Fitting a nanobody to the endoribonuclease YoeB

How do you bind a surface that is oily in one place and charged right beside it? The site on the endoribonuclease YoeB mixes leucines and aromatic rings with acidic and basic side chains. A binder has to cover the greasy parts while offering partners to the polar groups it takes away from water.

The target sequence is: MNRTLTFTDTGWTDYLYWRHTDPATLRKVNRLIDEIRRHGNARGLGSPEPLRRNLSGWWSRRIDHEHRIVYRTDNDTVTVIAC

Our starting nanobody, 122 residues long, is: QVQLQESGGGLVQAGGSLRLSCAASGNSIELKTVGWYRQAPGKERELVAGIDLIDETKYADSVKGRFTISRDNAKNTVYLQMNSLKPEDTAVYYCAVSLRGTGFRERYYIYWGQGTQVTVSS

A model of the two together, with the target as the first chain:
Amino acid sequence: MNRTLTFTDTGWTDYLYWRHTDPATLRKVNRLIDEIRRHGNARGLGSPEPLRRNLSGWWSRRIDHEHRIVYRTDNDTVTVIAC
Amino acid sequence: QVQLQESGGGLVQAGGSLRLSCAASGNSIELKTVGWYRQAPGKERELVAGIDLIDETKYADSVKGRFTISRDNAKNTVYLQMNSLKPEDTAVYYCAVSLRGTGFRERYYIYWGQGTQVTVSS
């Protein structure tokens, strides 16, 4: 089951940063997005972690030791707010 | 687009505490990494503490356990609570806002405050 991919403005800006500056990191981001689309919030690569407080319902996965992708899924969509 | 105003600096005796504030205006900092940097005379500027969009934090080793970064997104403000101050903490402290929501690299920070002096006397 593949979910539709949606970016917020900030998520898209982050994605474009990687596309312009670091293709290797972009490939990792793309792999994580594929994992999220297929498996939802909690399963797959990147050490999925639920977030709390004002980001309750959102999740993160590690891109590398320093950066994370922040996302949420429902039945039909993946929404990315940062990467 | 983002203007930053630091406050809370001053003179304090060793062992004392200060709370720095950084009020942001222009744009929201909620989804952005924010950091505190410091620069003492004759030294390079260094990251003291950073907080990202998920409130994950990074501290310089020299301040771990003594300093705490936090933010209040409703007030568009970031804080640095500085406890157990030492003369070595004497520096100008700068608030900085990153273009990104994760990552603490210095090159990500493009909006900088004018700085506030912290002086710790022995």

Numbering runs sequentially along each chain, not by an antibody scheme. The structures here are computed, so every effect on binding is a prediction rather than a measurement. Each mutant is compared with the parent sequence, the best design up to that point. Changes are always in the binder, in its loops CDR1, CDR2 and CDR3.

Give me a call on R107E, in CDR3: keep, cut, or indifferent? Keep; predicted binding improves, and this becomes the parent sequence. Arg107 only grazes the target's Tyr17, and Glu107 has no steady contact in this model. Reversing the charge may help indirectly, but the contacts do not explain the gain.

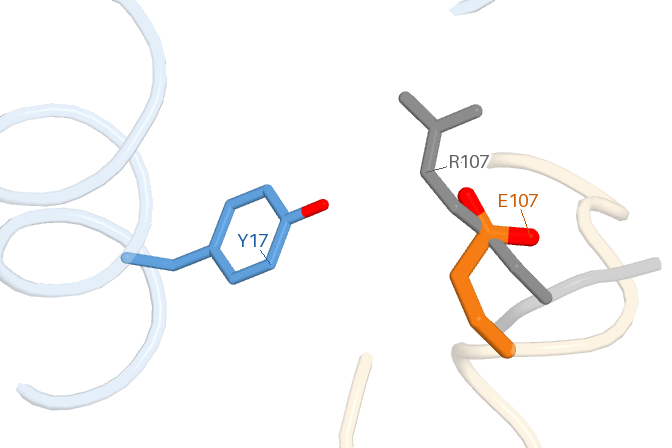
R107E beside the target's Tyr17, with the old side chain gray, the new one orange and target residues blue. Here and below, any dashes link polar atoms that lie close in one sampled model; a bond that most other predictions lack is treated as absent in the text.

Which direction does affinity move with G101S and R105I, both in CDR3? Downward, by prediction, so we keep neither. Ser101 hydrogen-bonds to the target's Asp14, which glycine hardly reached, and the binder's Phe104 gains a backbone hydrogen bond to the target's Glu66. But Arg105 lay against Glu66 in a salt bridge, whereas uncharged Ile105 merely brushes Glu66 and His67. The lost charge pair is a plausible cause, though the two changes are not separated.

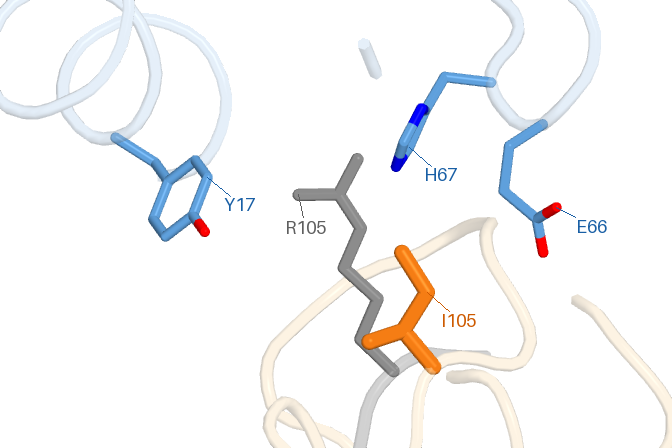
R105I with the target's Tyr17, Glu66 and His67.

What happens to binding if we go with F104D and Y108V in CDR3? It is predicted to get far weaker, and the parent stays. The mutant cannot be placed reliably on the target, so we can reason only from the old contacts. Tyr108 rested against the target's Tyr17 and His67 and hydrogen-bonded to the histidine, a job valine is too short and nonpolar to do. Phe104 lightly touched the target's Glu66, which might repel an aspartate. Either change could be responsible.

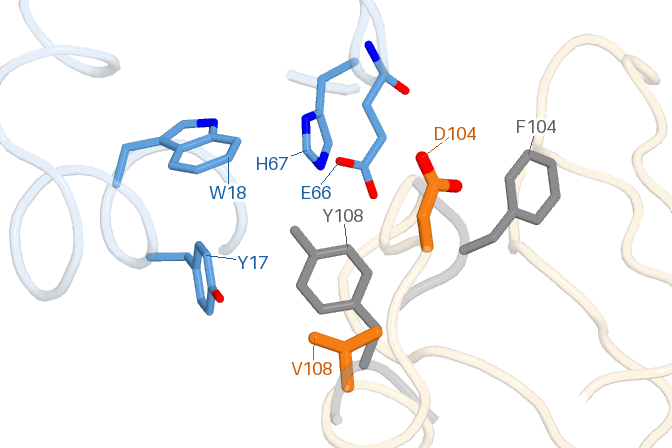
Y108V and F104D overlaid on the parent's pose, with the target's Tyr17, Trp18, Glu66 and His67.

Where would you sort L53N, in CDR2: stronger binder, weaker binder, or no change? A much weaker binder, as modeled, and we drop it. Leu53 sits against the target's Val70, and with asparagine no dependable pose emerges. The two side chains are similar in size, which suggests that the trouble is a polar amide on a hydrocarbon surface.

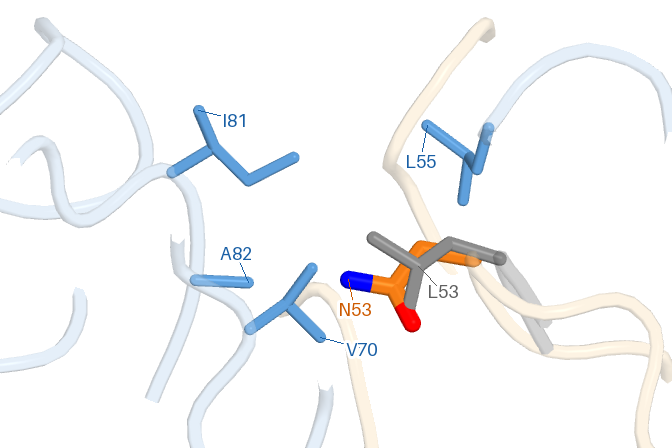
L53N with the target's Leu55, Val70, Ile81 and Ala82.

Would ordering E56R, in CDR2, give me a better binder than I have now? Yes, a better one is predicted, and we carry it forward. Glu56 made a salt bridge with the target's Arg68. Arg56 instead lies against that arginine, despite the like charge, and hydrogen-bonds to the backbone of the target's Glu66. Meanwhile the binder's Phe104 gains a backbone hydrogen bond to Glu66, and its Arg105 stops packing there. The flat ends of arginines can stack, and that, with the new bonds, may outweigh the repulsion.

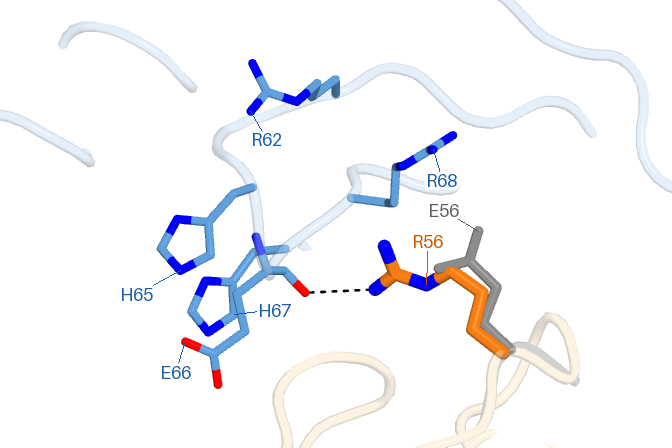
E56R with the target's Arg62, Glu66 and Arg68.

What is your call on L99Q with Y108S, in CDR3: keep, cut, or indifferent? Cut; computed binding worsens greatly. Leu99 had no steady contact, and Gln99 just skims the target's Asp14 and Tyr17. Ser108 scarcely reaches Tyr17 and loses the hydrogen bond to the target's His67. The binder's Arg100 gains a bond to the Asp14 backbone, without rescuing the mutant. The missing ring is the likelier culprit, since a serine hydroxyl sits too near its own backbone to replace tyrosine's.

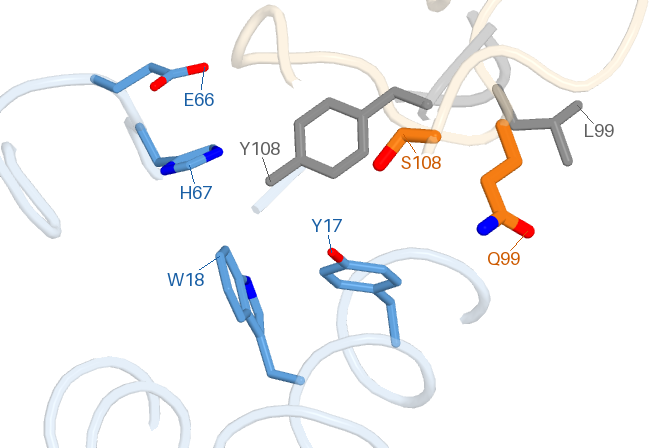
Y108S and L99Q with the target's Tyr17, Trp18, Glu66 and His67.

Which way does affinity go with L31V in CDR1 and R100Y in CDR3? Steeply downward in the prediction, so both are discarded. Leu31 grazed the target's Leu55 and Ile81, while Val31 settles against its Thr10. Arg100 lay along the target's Asp14 and Tyr17 and hydrogen-bonded to the backbone of Cys83. Tyr100 covers Thr13, Asp14 and Tyr17, but lacks that bond and the positive charge. Perhaps packing cannot substitute for them, although Val31 may share the blame.

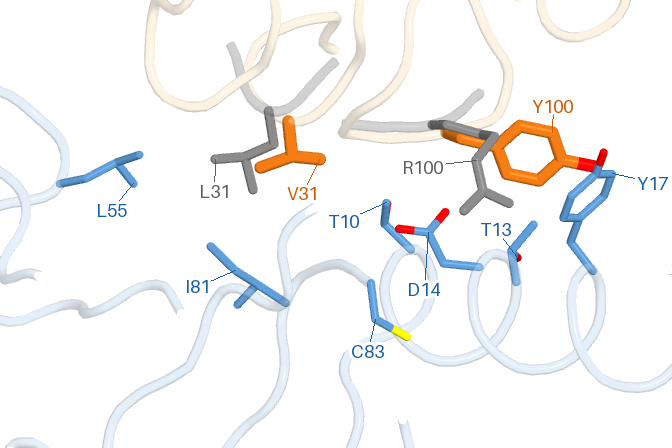
R100Y and L31V with the target's Thr10, Asp14, Tyr17 and Cys83.

What if we go with L31G in CDR1 and Y108F in CDR3? Modeled binding gets far weaker, and the parent stands. Gly31 gives up leucine's light contacts for a faint one with the target's Thr10. Phe108 packs against the target's Tyr17 and His67, but has no hydroxyl to bond to the histidine. It is tempting to blame that hydroxyl, yet glycine could also loosen CDR1, and this mutant cannot tell us which matters more.

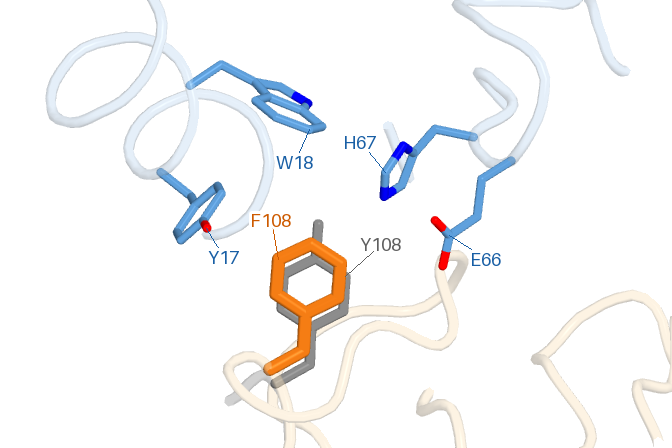
Y108F with the target's Tyr17, Trp18, Glu66 and His67.

Sort L53I, in CDR2: stronger, weaker, or no change? Essentially no change is predicted, so leucine stays. In this comparison Leu53 meets the target's Leu55 and Val70, while Ile53 meets Val70, Ile81 and Ala82. The binder's Ile54 also reaches Val70, and its Glu30 loses a hydrogen bond to the target's Asn54. This oily patch seems content with either isomer.

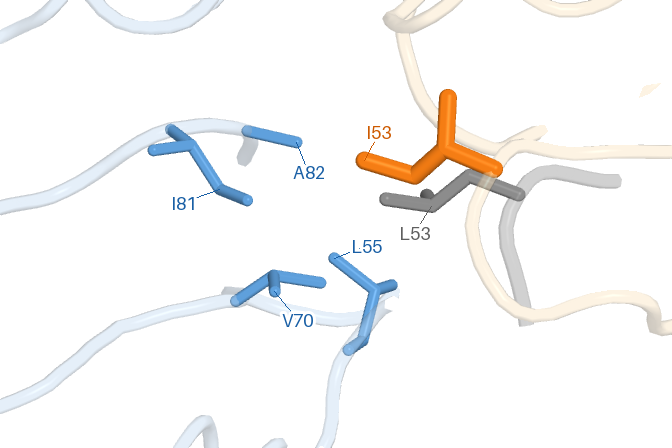
L53I with the target's Leu55, Val70, Ile81 and Ala82.

Would ordering L99I with F104W, in CDR3, get me a better binder? Yes, according to the prediction, and both enter the parent sequence. Ile99 lightly touches the target's Asp14, where leucine had no lasting contact. Trp104 retains phenylalanine's backbone hydrogen bond to the target's Glu66 and now packs against that residue too. The broader ring probably helps by covering more surface, but neither change is tested alone.

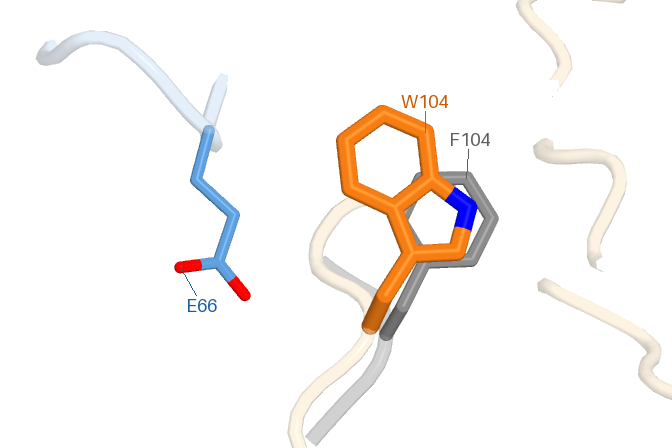
F104W with the target's Glu66.

Keep, cut, or indifferent on R100H, in CDR3? Cut; predicted binding worsens. In the current parent, Arg100 lies against the target's Asp14, Tyr17 and Trp18, forms a salt bridge with Asp14, and bonds to the Cys83 backbone. His100 still packs on Asp14 and Tyr17 and hydrogen-bonds to Asp14, but misses Trp18 and Cys83. The binder's Arg105 also loses its backbone bond to the target's Glu66. Shorter and mostly neutral, histidine appears to do only part of arginine's work.

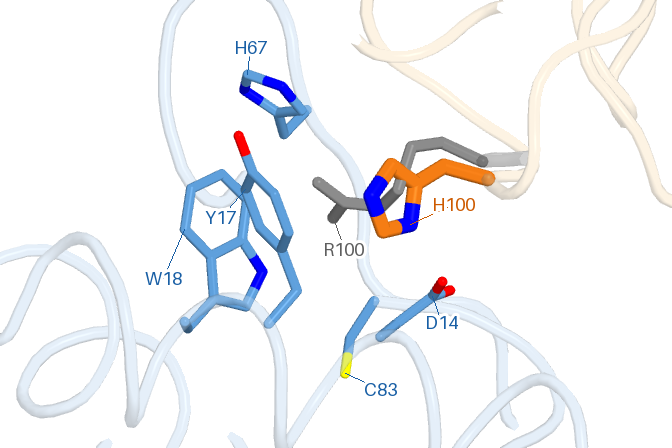
R100H with the target's Asp14, Tyr17, Trp18 and Cys83.

In which direction does R100N, at the same position, move affinity? Far downward, as computed, so arginine remains. Asn100 hardly reaches the target's Asp14 and Tyr17, and the salt bridge and the bond to Cys83 are gone. Polarity alone seems insufficient: this position apparently calls for length and positive charge together.

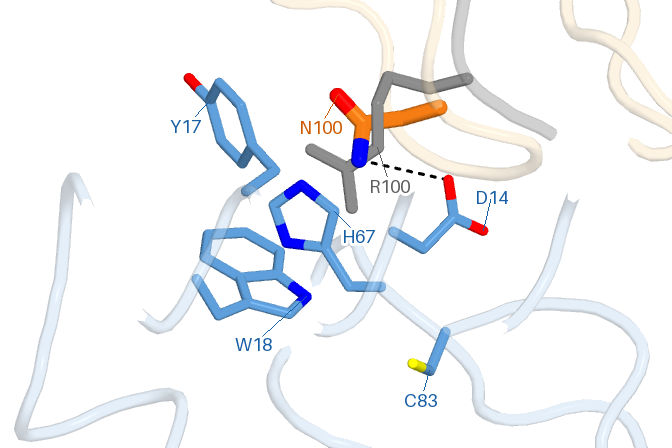
R100N with the target's Asp14, Tyr17, Trp18 and Cys83.

What happens to binding with I54L, in CDR2? Nothing really; the prediction is roughly unchanged, and we retain isoleucine. Both side chains nestle against the target's Leu51 and Arg68, although the binder's Arg105 loses its backbone bond to the target's Glu66. Hydrocarbon of about this size seems to matter more than where it branches.

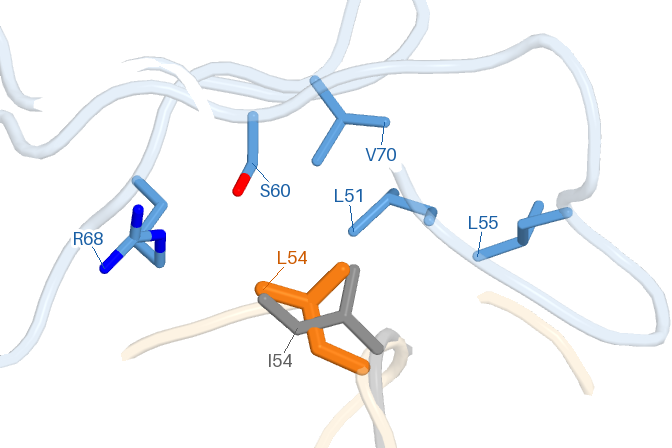
I54L with the target's Leu51, Leu55, Arg68 and Val70.

Which bin takes Y108G, in CDR3: stronger, weaker, or no change? Much weaker, by prediction, and it is set aside. Glycine loses both the packing on the target's Tyr17 and the bond to its His67. The damage spreads: the binder's Arg100 loses its salt bridge to Asp14 and its bond to Cys83, and the binder's Ile54 leaves the target's Arg68. Here position 108 changes alone, and the result suggests that tyrosine also holds other parts of the interface in place.

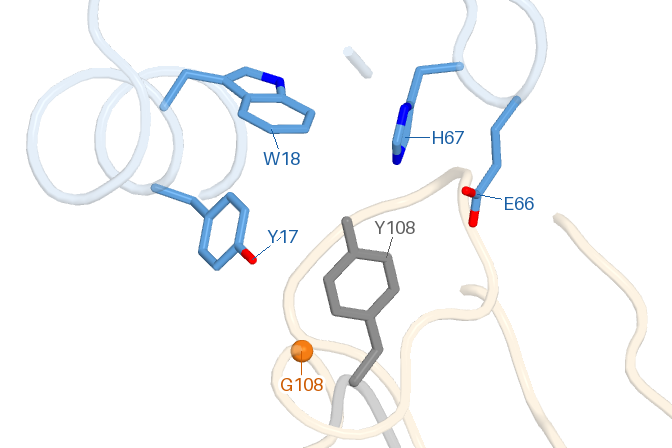
Y108G with the target's Tyr17, Trp18, Glu66 and His67.

Should I expect a better binder if I order K32L in CDR1 with L53F in CDR2? No, a far worse one is predicted, so the parent holds. Lys32 brushed the target's Thr10, and Leu32 makes no steady contact. Phe53 spreads from the target's Val70 onto Leu55, Ile81 and Ala82, and the binder's Ile54 reaches Val70 too. This wider packing does not explain the loss. The ring may fit awkwardly, or the lysine may matter in a way we cannot see.

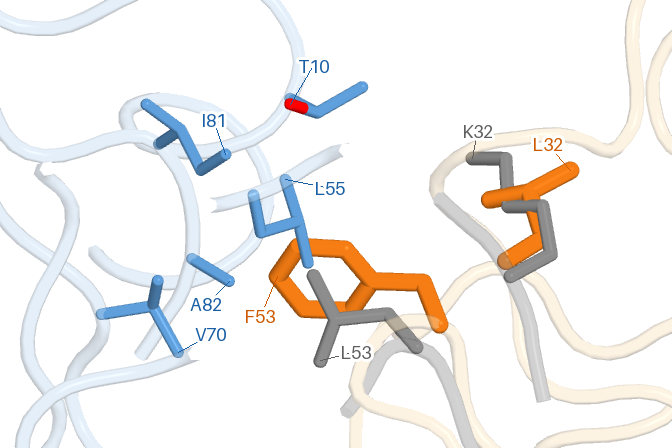
L53F and K32L with the target's Thr10, Leu55, Val70, Ile81 and Ala82.

Give me a call on I54N in CDR2 with G103A in CDR3. Cut; modeled binding worsens sharply, and no trustworthy pose is found. Ile54 rested on the target's Leu51 and Arg68, and asparagine is a poor partner for leucine. Gly103 lay just within reach of the target's Glu66 and His67, where even a methyl group might crowd or reshape the loop. We cannot apportion the loss.

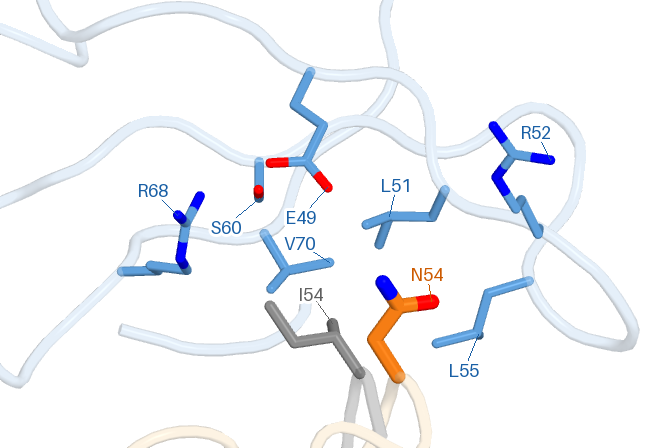
I54N with the target's Leu51, Leu55, Arg68 and Val70.

Which direction does affinity take with T102H, in CDR3? A long way downward, as predicted, so threonine stays. Like Thr102, His102 hydrogen-bonds to the backbone of the target's Arg68, and it adds packing against His67, Arg68 and Cys83. Nothing in those contacts accounts for the drop, though a bulky ring might strain a spot suited to a small side chain.

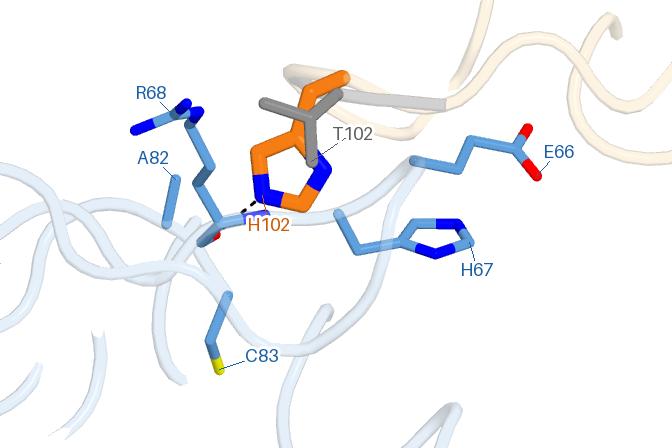
T102H with the target's His67, Arg68 and Cys83.

The best design overall carries E56R, L99I, F104W and R107E, and is predicted to bind far better than the start, with a confidently modeled interface. In this complex the binder's Glu107 does hydrogen-bond to the target's Tyr17, a contact not seen when the change was introduced.

Its sequence is: QVQLQESGGGLVQAGGSLRLSCAASGNSIELKTVGWYRQAPGKERELVAGIDLIDRTKYADSVKGRFTISRDNAKNTVYLQMNSLKPEDTAVYYCAVSIRGTGWREEYYIYWGQGTQVTVSS

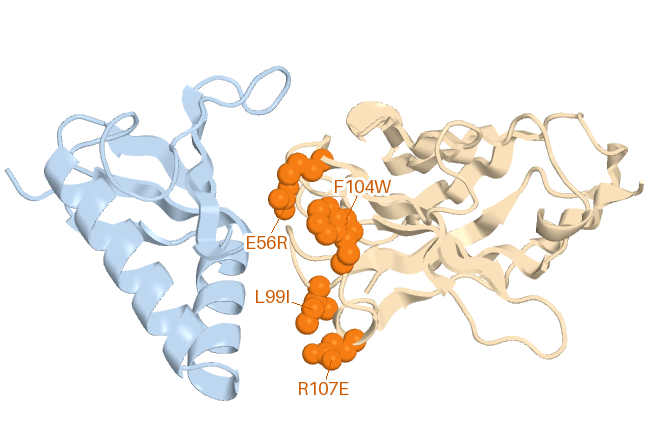
The whole final complex, with the target pale blue, the binder pale orange and the side chains that differ from the start as orange spheres.

So what does YoeB want from a binder? In CDR3, the predictions favor a long, positive arginine at 100, spanning the target's Asp14, Tyr17, Trp18 and Cys83, and a tyrosine at 108, resting on Tyr17 and bonding to His67. They prefer small, polar threonine at 102 by the target's Arg68 backbone, and glutamate over arginine at 107. Around the target's Glu66 they favor tryptophan at 104 and arginine at 105, though the evidence for each comes from paired changes.

In CDR2, they favor leucine or isoleucine at 53 and 54, over the target's Val70 and Leu51, and arginine at 56, beside its Arg68. They argue against polar side chains on that oily patch, shorter ones at 100, stripping the ring from 108, and bulk at 102. More contact is not always predicted to be better, so judge each side chain by how well its size and chemistry suit the spot.